The target is a FAS1-like dehydratase domain-containing protein from a Chloroflexota bacterium.

Target sequence: MTAEPDFHDLARGDEFLLPSFSFDASSIRAYLDATGEPVERWDGVVPPIAAGALALGALMERVPLPGGALHAGQEFEFLRAIAPGESLETLVRVAQRSERRGTLLLALEVELRSSSDGETVLRGRSTVAAPAGEAAS

Starting nanobody, numbered sequentially along the chain: QVQLVESGGGLVRTGGSLRLSCAASGSLANAFYVKWYRQAPGLQREWIATILGLKRVTYASSVEGRFTGSRENEETVYLYLNNLEPEDTAVYYCEVFFVGRRPTYWGQGTQVTVSS

Backbone model:
């Protein structure tokens, strides 16, 4: 008995809207400290590479992946600066789903939009590989 | 948290139609799924339809072609019941699961009775 959704049921074209989130100042600072980036360069905005990393983290926390899943690829397109604390909505779309020889491959397209005006600030594509569930037995 | 209320049930003759509603006290925009189940007296609860994410709807074979699920707005989903048969008599429930949050949420159910 499981209350969690099964990603094996996803099909191409499926879309989900994730709960809103924001990048707070402490998360931005932690990223800058860990990477050695100068804090002064990025005052008042979310650095693009940090936005990508934090968006992936938010995706992984909210869209549960099947057991044994591997993150196989990640691409981001940054469309404008993101202010600290700006509320973002995330649209996830299943762009591709395939199964071969016991492996499920999912390509997920991600769009971050500002909650205030609906403007897209970041687009991403995440590729996940996971066991299909039959080959493991 | 979110409360769900099913409505639209009633007594209907064989071959008739009903529209059931599942109305939420909050937004369903972030629902991973909204599912419809039914339970006849003395039987286990039976899954009948799933609205998956924003768009896709799937059905149990027992109701496919006769029942149609849809989202109405951010707070309400419908289940259209057509060509009803006496074996469709049951209490109908909706269930919601939100991405990233537990538990699932259930309504109290709405009775559908199909007479010969």
């Amino acid at each position: 008995m499981t209350a969690e959704p099964d990603f094996h049921d996803l099909a191409r074209g499926d879309e989900f809207l994730l709960p809103s989130f924001s990048f707070d100042a402490s998360s931005i600072r932690a990223y800058l400290d860990a990477t050695g980036e100068p804090v002064e360069r990025w005052d008042g905005v979310v650095p693009p590479i940090a936005a990508g990393a934090l968006a992936l983290g938010a995706l992984m926390e909210r869209v549960p992946l099947p057991g044994g899943a591997l993150h196989a690829g990640q691409e981001f397109e940054f469309l404008r600066a993101i202010a600290p604390g700006e509320s973002l909505e995330t649209l996830v779309r299943v762009a591709q789903r395939s199964e071969r020889r016991g492996t499920l491959l999912l390509a997920l397209e991600v769009e971050l939009r500002s909650s205030s005006d609906g403007e897209t600030v970041l687009r991403g594509r995440s590729t996940v590989a996971a066991p299909a569930g039959e080959a493991a037995s | 948290q979110v409360q769900l209320v099913e409505s639209g049930g009633g007594l209907v003759r064989t071959g008739g139609s009903l529209r059931l509603s599942c109305a939420a006290s909050g937004s369903l925009a972030n629902a991973f799924y909204v599912k419809w189940y039914r339970q006849a007296p003395g039987l286990q609860r039976e899954w009948i339809a799933t609205i998956l994410g924003l768009k896709r709807v799937t059905y149990a074979s027992s109701v496919e072609g006769r029942f149609t699920g849809s989202r109405e707005n951010e707070e309400t989903v419908y289940l259209y019941l057509n060509n009803l048969e006496p074996e469709d008599t049951a209490v109908y429930y909706c269930e919601v699961f939100f991405v990233g949050r537990r538990p699932t949420y259930w309504g109290q159910g709405t009775q559908v009775t199909v007479s010969s």

All structures and binding outcomes described here are computed predictions, not measurements.

The first mutant replaces binder residues in CDR1 and CDR3, N30D and V99S. Under this variant, interaction with the target is predicted to be strongly disfavoured. In the starting design, N30 hydrogen-bonds to the backbone of target L17 and L18 and rests against P19, while binder V99 lies against target L18, R62 and V63. Aspartate lacks the amide hydrogen-bond donor and serine offers less nonpolar surface, either of which may matter with these loops. The mutant cannot be placed reliably, and the starting design remains the incumbent.

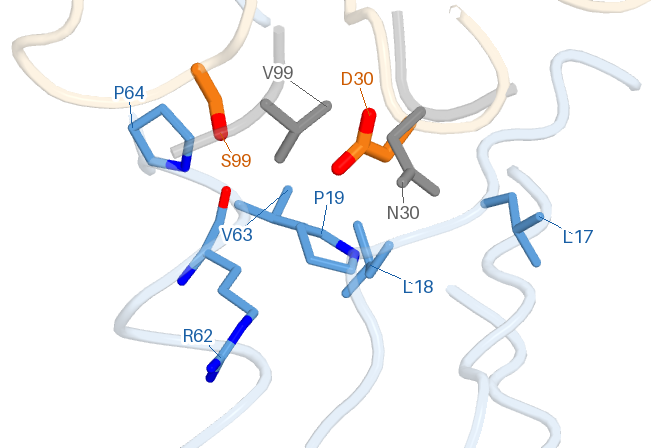
N30D and V99S overlaid on the earlier pose near target L17, L18, P19 and R62, with old side chains gray, new ones orange and target residues blue. Each close-up shows one of several predicted models, with close polar atoms joined by dashes; the text follows the consensus of the predictions, so the two can differ.

Carrying A29S, N30S, R56K and V99S, the binder is expected to be far weaker than the incumbent. Binder R56 forms a salt bridge with target D14 and a hydrogen bond to the backbone of target D9. Lysine keeps the charge but may not reach both partners as arginine does. The contacts of binder N30 and V99 are also at stake, and without a dependable model of the complex, the cause stays open.

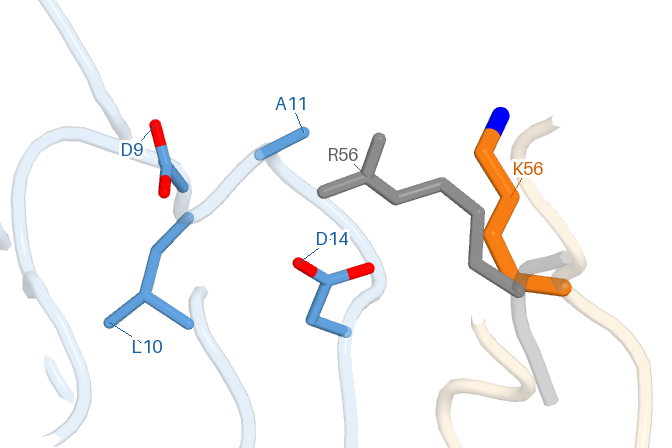
R56K overlaid on the earlier pose beside target D9, L10, A11 and D14.

Versus the incumbent, the mutant with N30V, G53T, V99F and G100W is predicted to bind much worse. Valine cannot make the side-chain hydrogen bonds of binder N30, and the other replacements add bulk. Binder G53 grazes target E15 and F16, and binder G100 grazes target R62, so larger residues could crowd the target or distort the loops. No credible bound arrangement emerges to distinguish these possibilities.

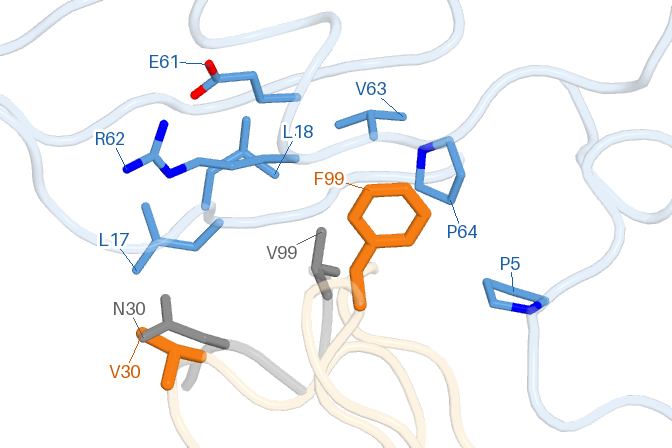
V99F and N30V overlaid on the earlier pose near target L17, L18, R62 and V63.

Under the CDR3 replacements F97G and R101S, interaction with the target is predicted to be favoured. Binder position 97 gives up its packing against target P5, while position 101, previously without a stable contact, now hydrogen-bonds through its backbone to target R62. Binder K35 takes up contact with P5, binder F32 meets R62 as V99 leaves it, and binder G100 forms a main-chain hydrogen bond with target A58. The smaller residues may let CDR3 settle against the helix bearing R62, although their effects are not separated. This mutant becomes the incumbent.

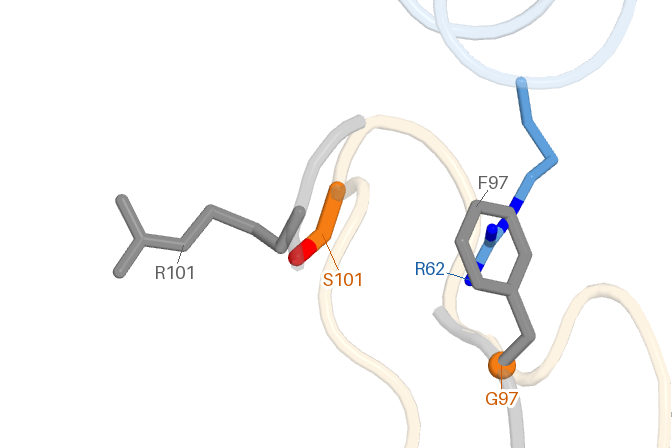
F97G and R101S beside target R62, with the previous binder overlaid on the new pose.

Carrying K55R and S101R, the binder is predicted to be about as strong as the incumbent. Binder R55 keeps the salt bridge to target E15, though not the lysine's packing, and binder F32 gains contact with target L10. The restored R101 makes the same backbone bond to target R62 as serine, which suggests that F97G mattered more in the preceding gain. Neither replacement is carried forward.

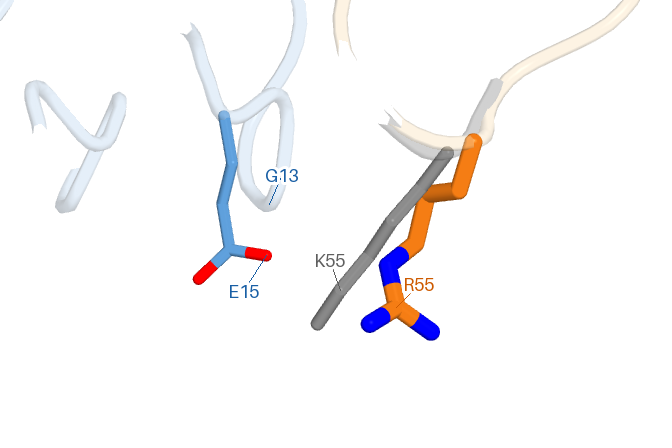
K55R beside target G13 and E15.

Versus the incumbent, the CDR2 mutant with L52H and L54Y has far worse modelled binding. Binder L52 sits against target P5 and F16, while binder L54 lies along target E15 and F16 and pairs its backbone with that of E15. A polar histidine may suit this nonpolar patch poorly, and a bulky tyrosine could disturb the pairing with the target strand. The mutant's own contacts cannot be assigned, and it is discarded.

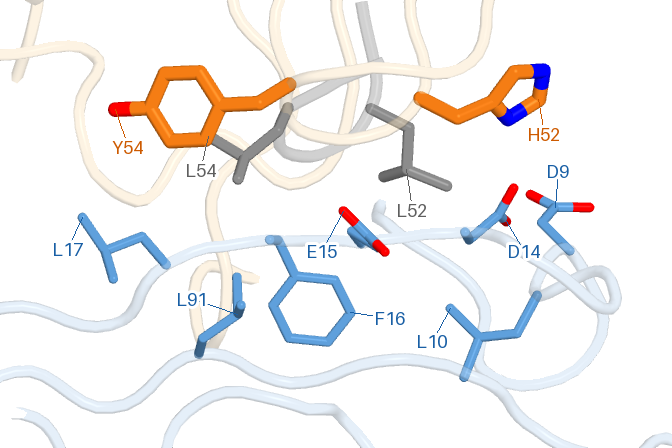
L54Y and L52H near target L10, D14, E15 and F16.

Under the combination A29Y, G53L, G97N and S101R, the computed interaction is heavily disfavoured. Binder A29, G53 and G97 only brush the target in the incumbent, but light contact need not mean spare room, and glycine permits backbone shapes that other residues resist. Since S101R is tolerated alongside K55R, these enlargements are the likelier cause, though there is no trustworthy pose to confirm it.

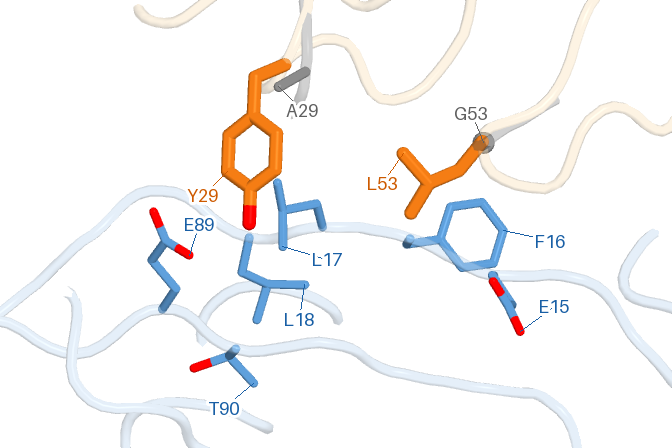
G53L and A29Y overlaid on the earlier pose near target E15, F16, L17 and L18.

Carrying A29F, F32E, K35V and F98Y, the binder is predicted to be much weaker than the incumbent. Binder F32 is surrounded by target P5, F16, L59, R62 and V63, and glutamate would bring a charge into this largely nonpolar site. That is a plausible cause, but the mutant also alters binder K35, which touches target P5, and binder F98, whose backbone bonds to target R62. Its position on the target is left unresolved.

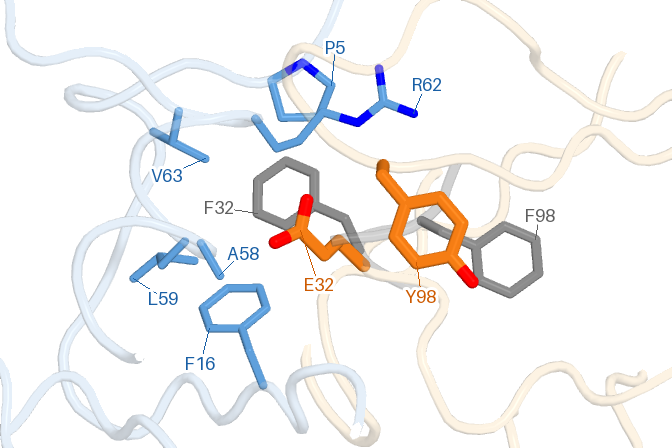
F32E and F98Y overlaid on the earlier pose among target P5, F16, L59, R62 and V63.

Versus the incumbent, F32Y with L52D is expected to bind far worse. Both original binder residues contact target P5 and F16. Burying a hydroxyl or a carboxylate there would probably cost interactions with water that the target cannot repay. The mutant finds no convincing placement, and the incumbent stands.

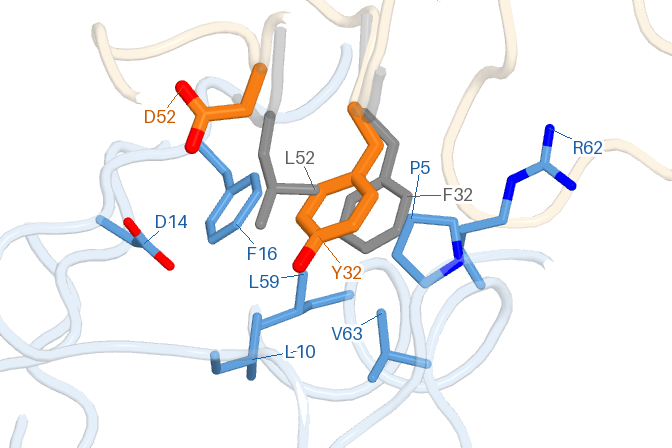
F32Y and L52D overlaid on the earlier pose near target P5, L10, D14 and F16.

Under G97R, V99S, S101R and T104S, the predicted interaction is essentially unaffected in strength. Binder R97 forms a salt bridge with target E4, to which binder Y33 now hydrogen-bonds. Binder position 99 trades packing against target L18, P19 and L59 for a hydrogen bond to the backbone of target E61, a residue that binder R101 also touches. Meanwhile, binder K35 leaves target P5, and the backbone bonds from binder G100 and R102 to the target disappear. Gains and losses appear to cancel, and the incumbent is retained.

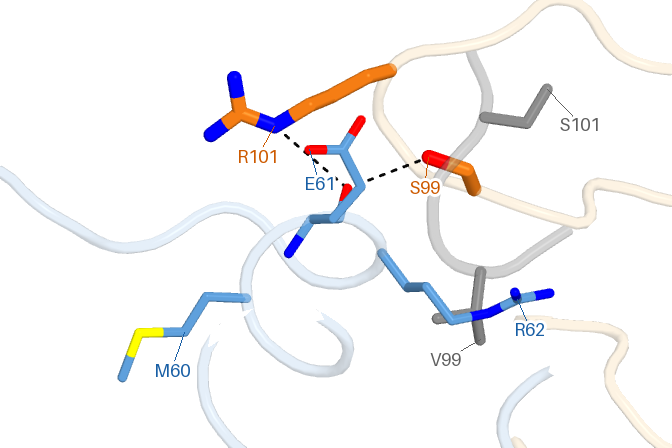
V99S and S101R beside target M60, E61 and R62, with the previous binder overlaid on the new pose.

Carrying N30L and L54Y, the binder is modelled as far weaker than the incumbent. Binder N30 rests against target L18 and P19, where leucine might seem chemically suitable, yet no well-defined complex results. L54Y has now appeared in two sharply weakened designs, hinting that tyrosine fits badly beside target E15 and F16, although neither mutant isolates it.

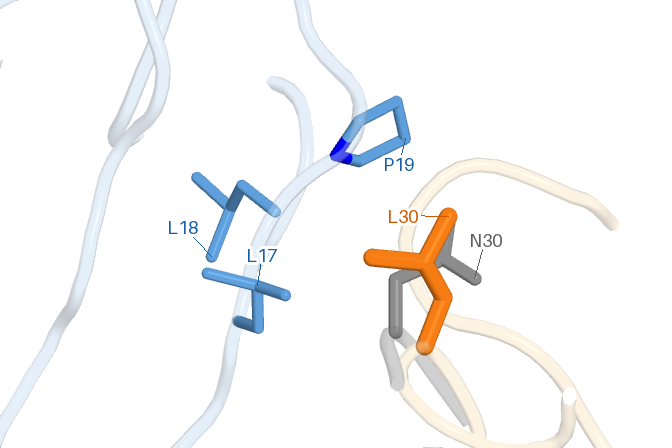
N30L beside target L17, L18 and P19.

Versus the incumbent, the mutant with L28I, N30D, V99S and R102G is predicted to bind better. Binder D30 extends the packing at target L18 and P19 to L17, and engages target R62 through a salt bridge and a backbone hydrogen bond. Binder S99 lies against R62, away from the valine's nonpolar partners, and G100 switches its main-chain bond from target A58 to R62. Binder positions 32, 101 and 102 release R62, binder R56 gains packing against target D14, and position 28 has no lasting contact before or after.

The new charge pair plausibly contributes to the gain. N30D and V99S fare very badly in the starting design, so their effect evidently depends on the other replacements, perhaps through a more pliable CDR3. All four are carried forward in the new incumbent.

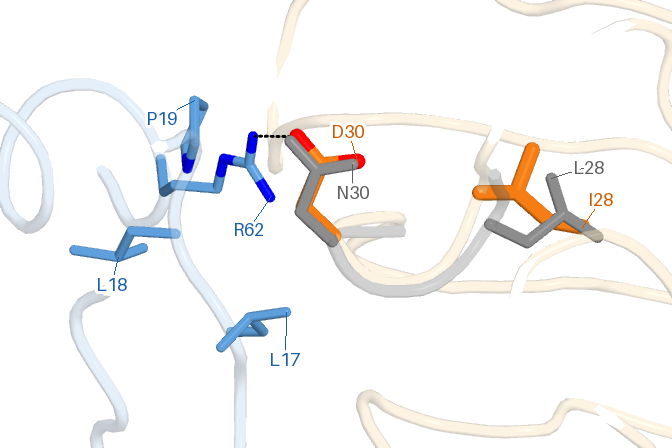
N30D and L28I with target L17, L18, P19 and R62.

Under D30Y, G53D, S99E and G100D, interaction with the target is expected to be strongly disfavoured. Tyrosine removes the salt bridge from binder D30 to target R62. Acidic residues at binder positions 99 and 100 might seem good substitutes, but the incumbent uses small residues there for close packing and main-chain bonding. Binder D53 could also be repelled by target E15. These remain inferences, as the mutant has no reliable pose.

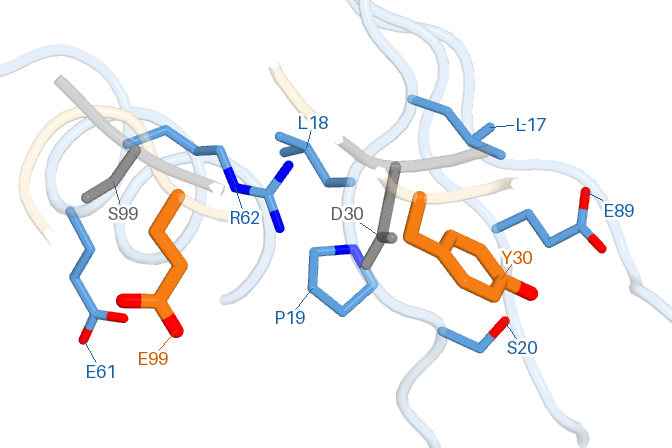
D30Y and S99E overlaid on the earlier pose near target L18, P19, E61 and R62.

Carrying D30N and S99L, the binder is predicted to be weaker than the incumbent. Binder N30 still touches target L18 and P19 but loses L17, along with the salt bridge and backbone bond to target R62. Binder L99 reaches target V63 as well as R62, while binder F32 loses V63 and F98 loses its backbone bond to R62. The added nonpolar contact apparently fails to compensate, and the incumbent keeps D30 and S99.

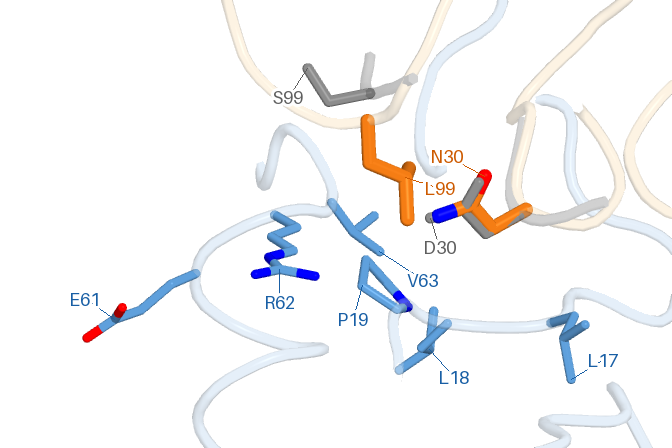
D30N and S99L near target L18, P19, R62 and V63.

Versus the incumbent, F32Y with G102L is computed to bind much worse. Binder F32 nestles among target P5, F16 and V63, and this second setback involving tyrosine suggests that the site has little tolerance for a hydroxyl. Binder G102 has no persistent target contact, but leucine there could restrict CDR3. With no clear bound structure, either replacement may be responsible.

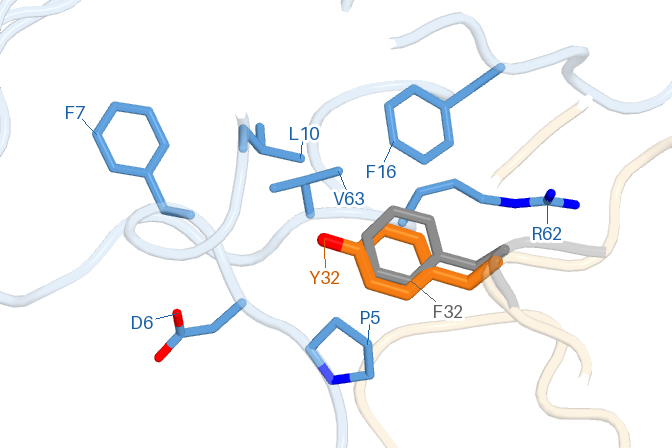
F32Y overlaid on the earlier pose among target P5, L10, F16 and V63.

Under Y33M and R56H, the modelled interaction is strongly disfavoured. Methionine removes the ring that binder Y33 sets against target P5. Histidine, shorter than arginine and mostly neutral, is unlikely to preserve the salt bridge to target D14 or the bond to the backbone of target D9. The mutant's placement is uncertain, and neither replacement is kept.

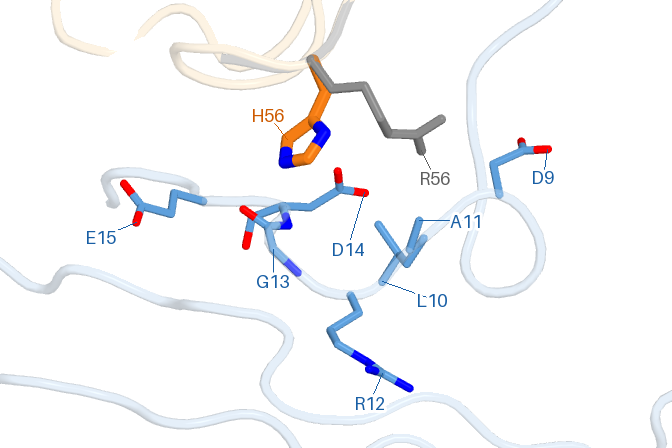
R56H overlaid on the earlier pose near target D9, D14 and E15.

The best design overall carries L28I, N30D, F97G, V99S, R101S and R102G. It is predicted to bind far better than the starting nanobody, with moderate confidence in the modelled interface.

Final sequence: QVQLVESGGGLVRTGGSLRLSCAASGSIADAFYVKWYRQAPGLQREWIATILGLKRVTYASSVEGRFTGSRENEETVYLYLNNLEPEDTAVYYCEVGFSGSGPTYWGQGTQVTVSS

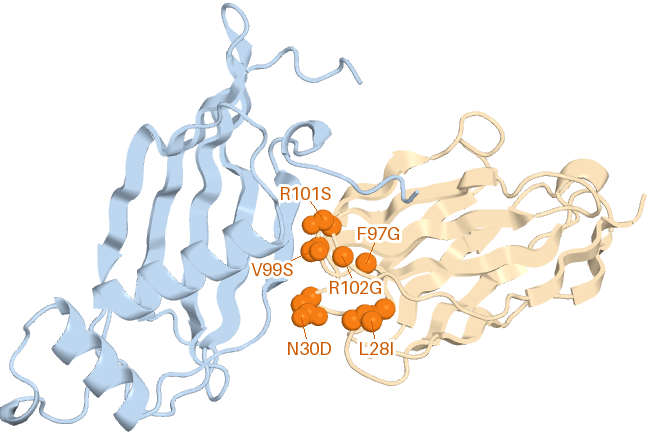
The final complex, with the target pale blue, the binder pale orange and side chains that differ from the start shown as orange spheres.

The predictions favour a binder that covers the nonpolar patch at target P5, F16 and V63 and matches the charges around it. Binder F32 and L52 supply the hydrophobic centre, supported by Y33. Along the target strand, binder L54 provides aliphatic packing and backbone pairing, while positive side chains at binder positions 55 and 56 meet target E15 and D14. Lysine or arginine appears to serve at 55, whereas only arginine is supported at 56. On the helix, target R62 is best engaged by binder D30 together with S99 and the backbones of F98 and G100, in a CDR3 with glycines at 97 and 102.

The predictions argue against polar replacements at binder positions 32 and 52, tyrosine at 54, larger residues in place of G53 or G100, and introducing D30 and S99 into the otherwise unchanged starting design. Because every mutant combines replacements, these preferences are inferred from combinations and may not hold for each position alone.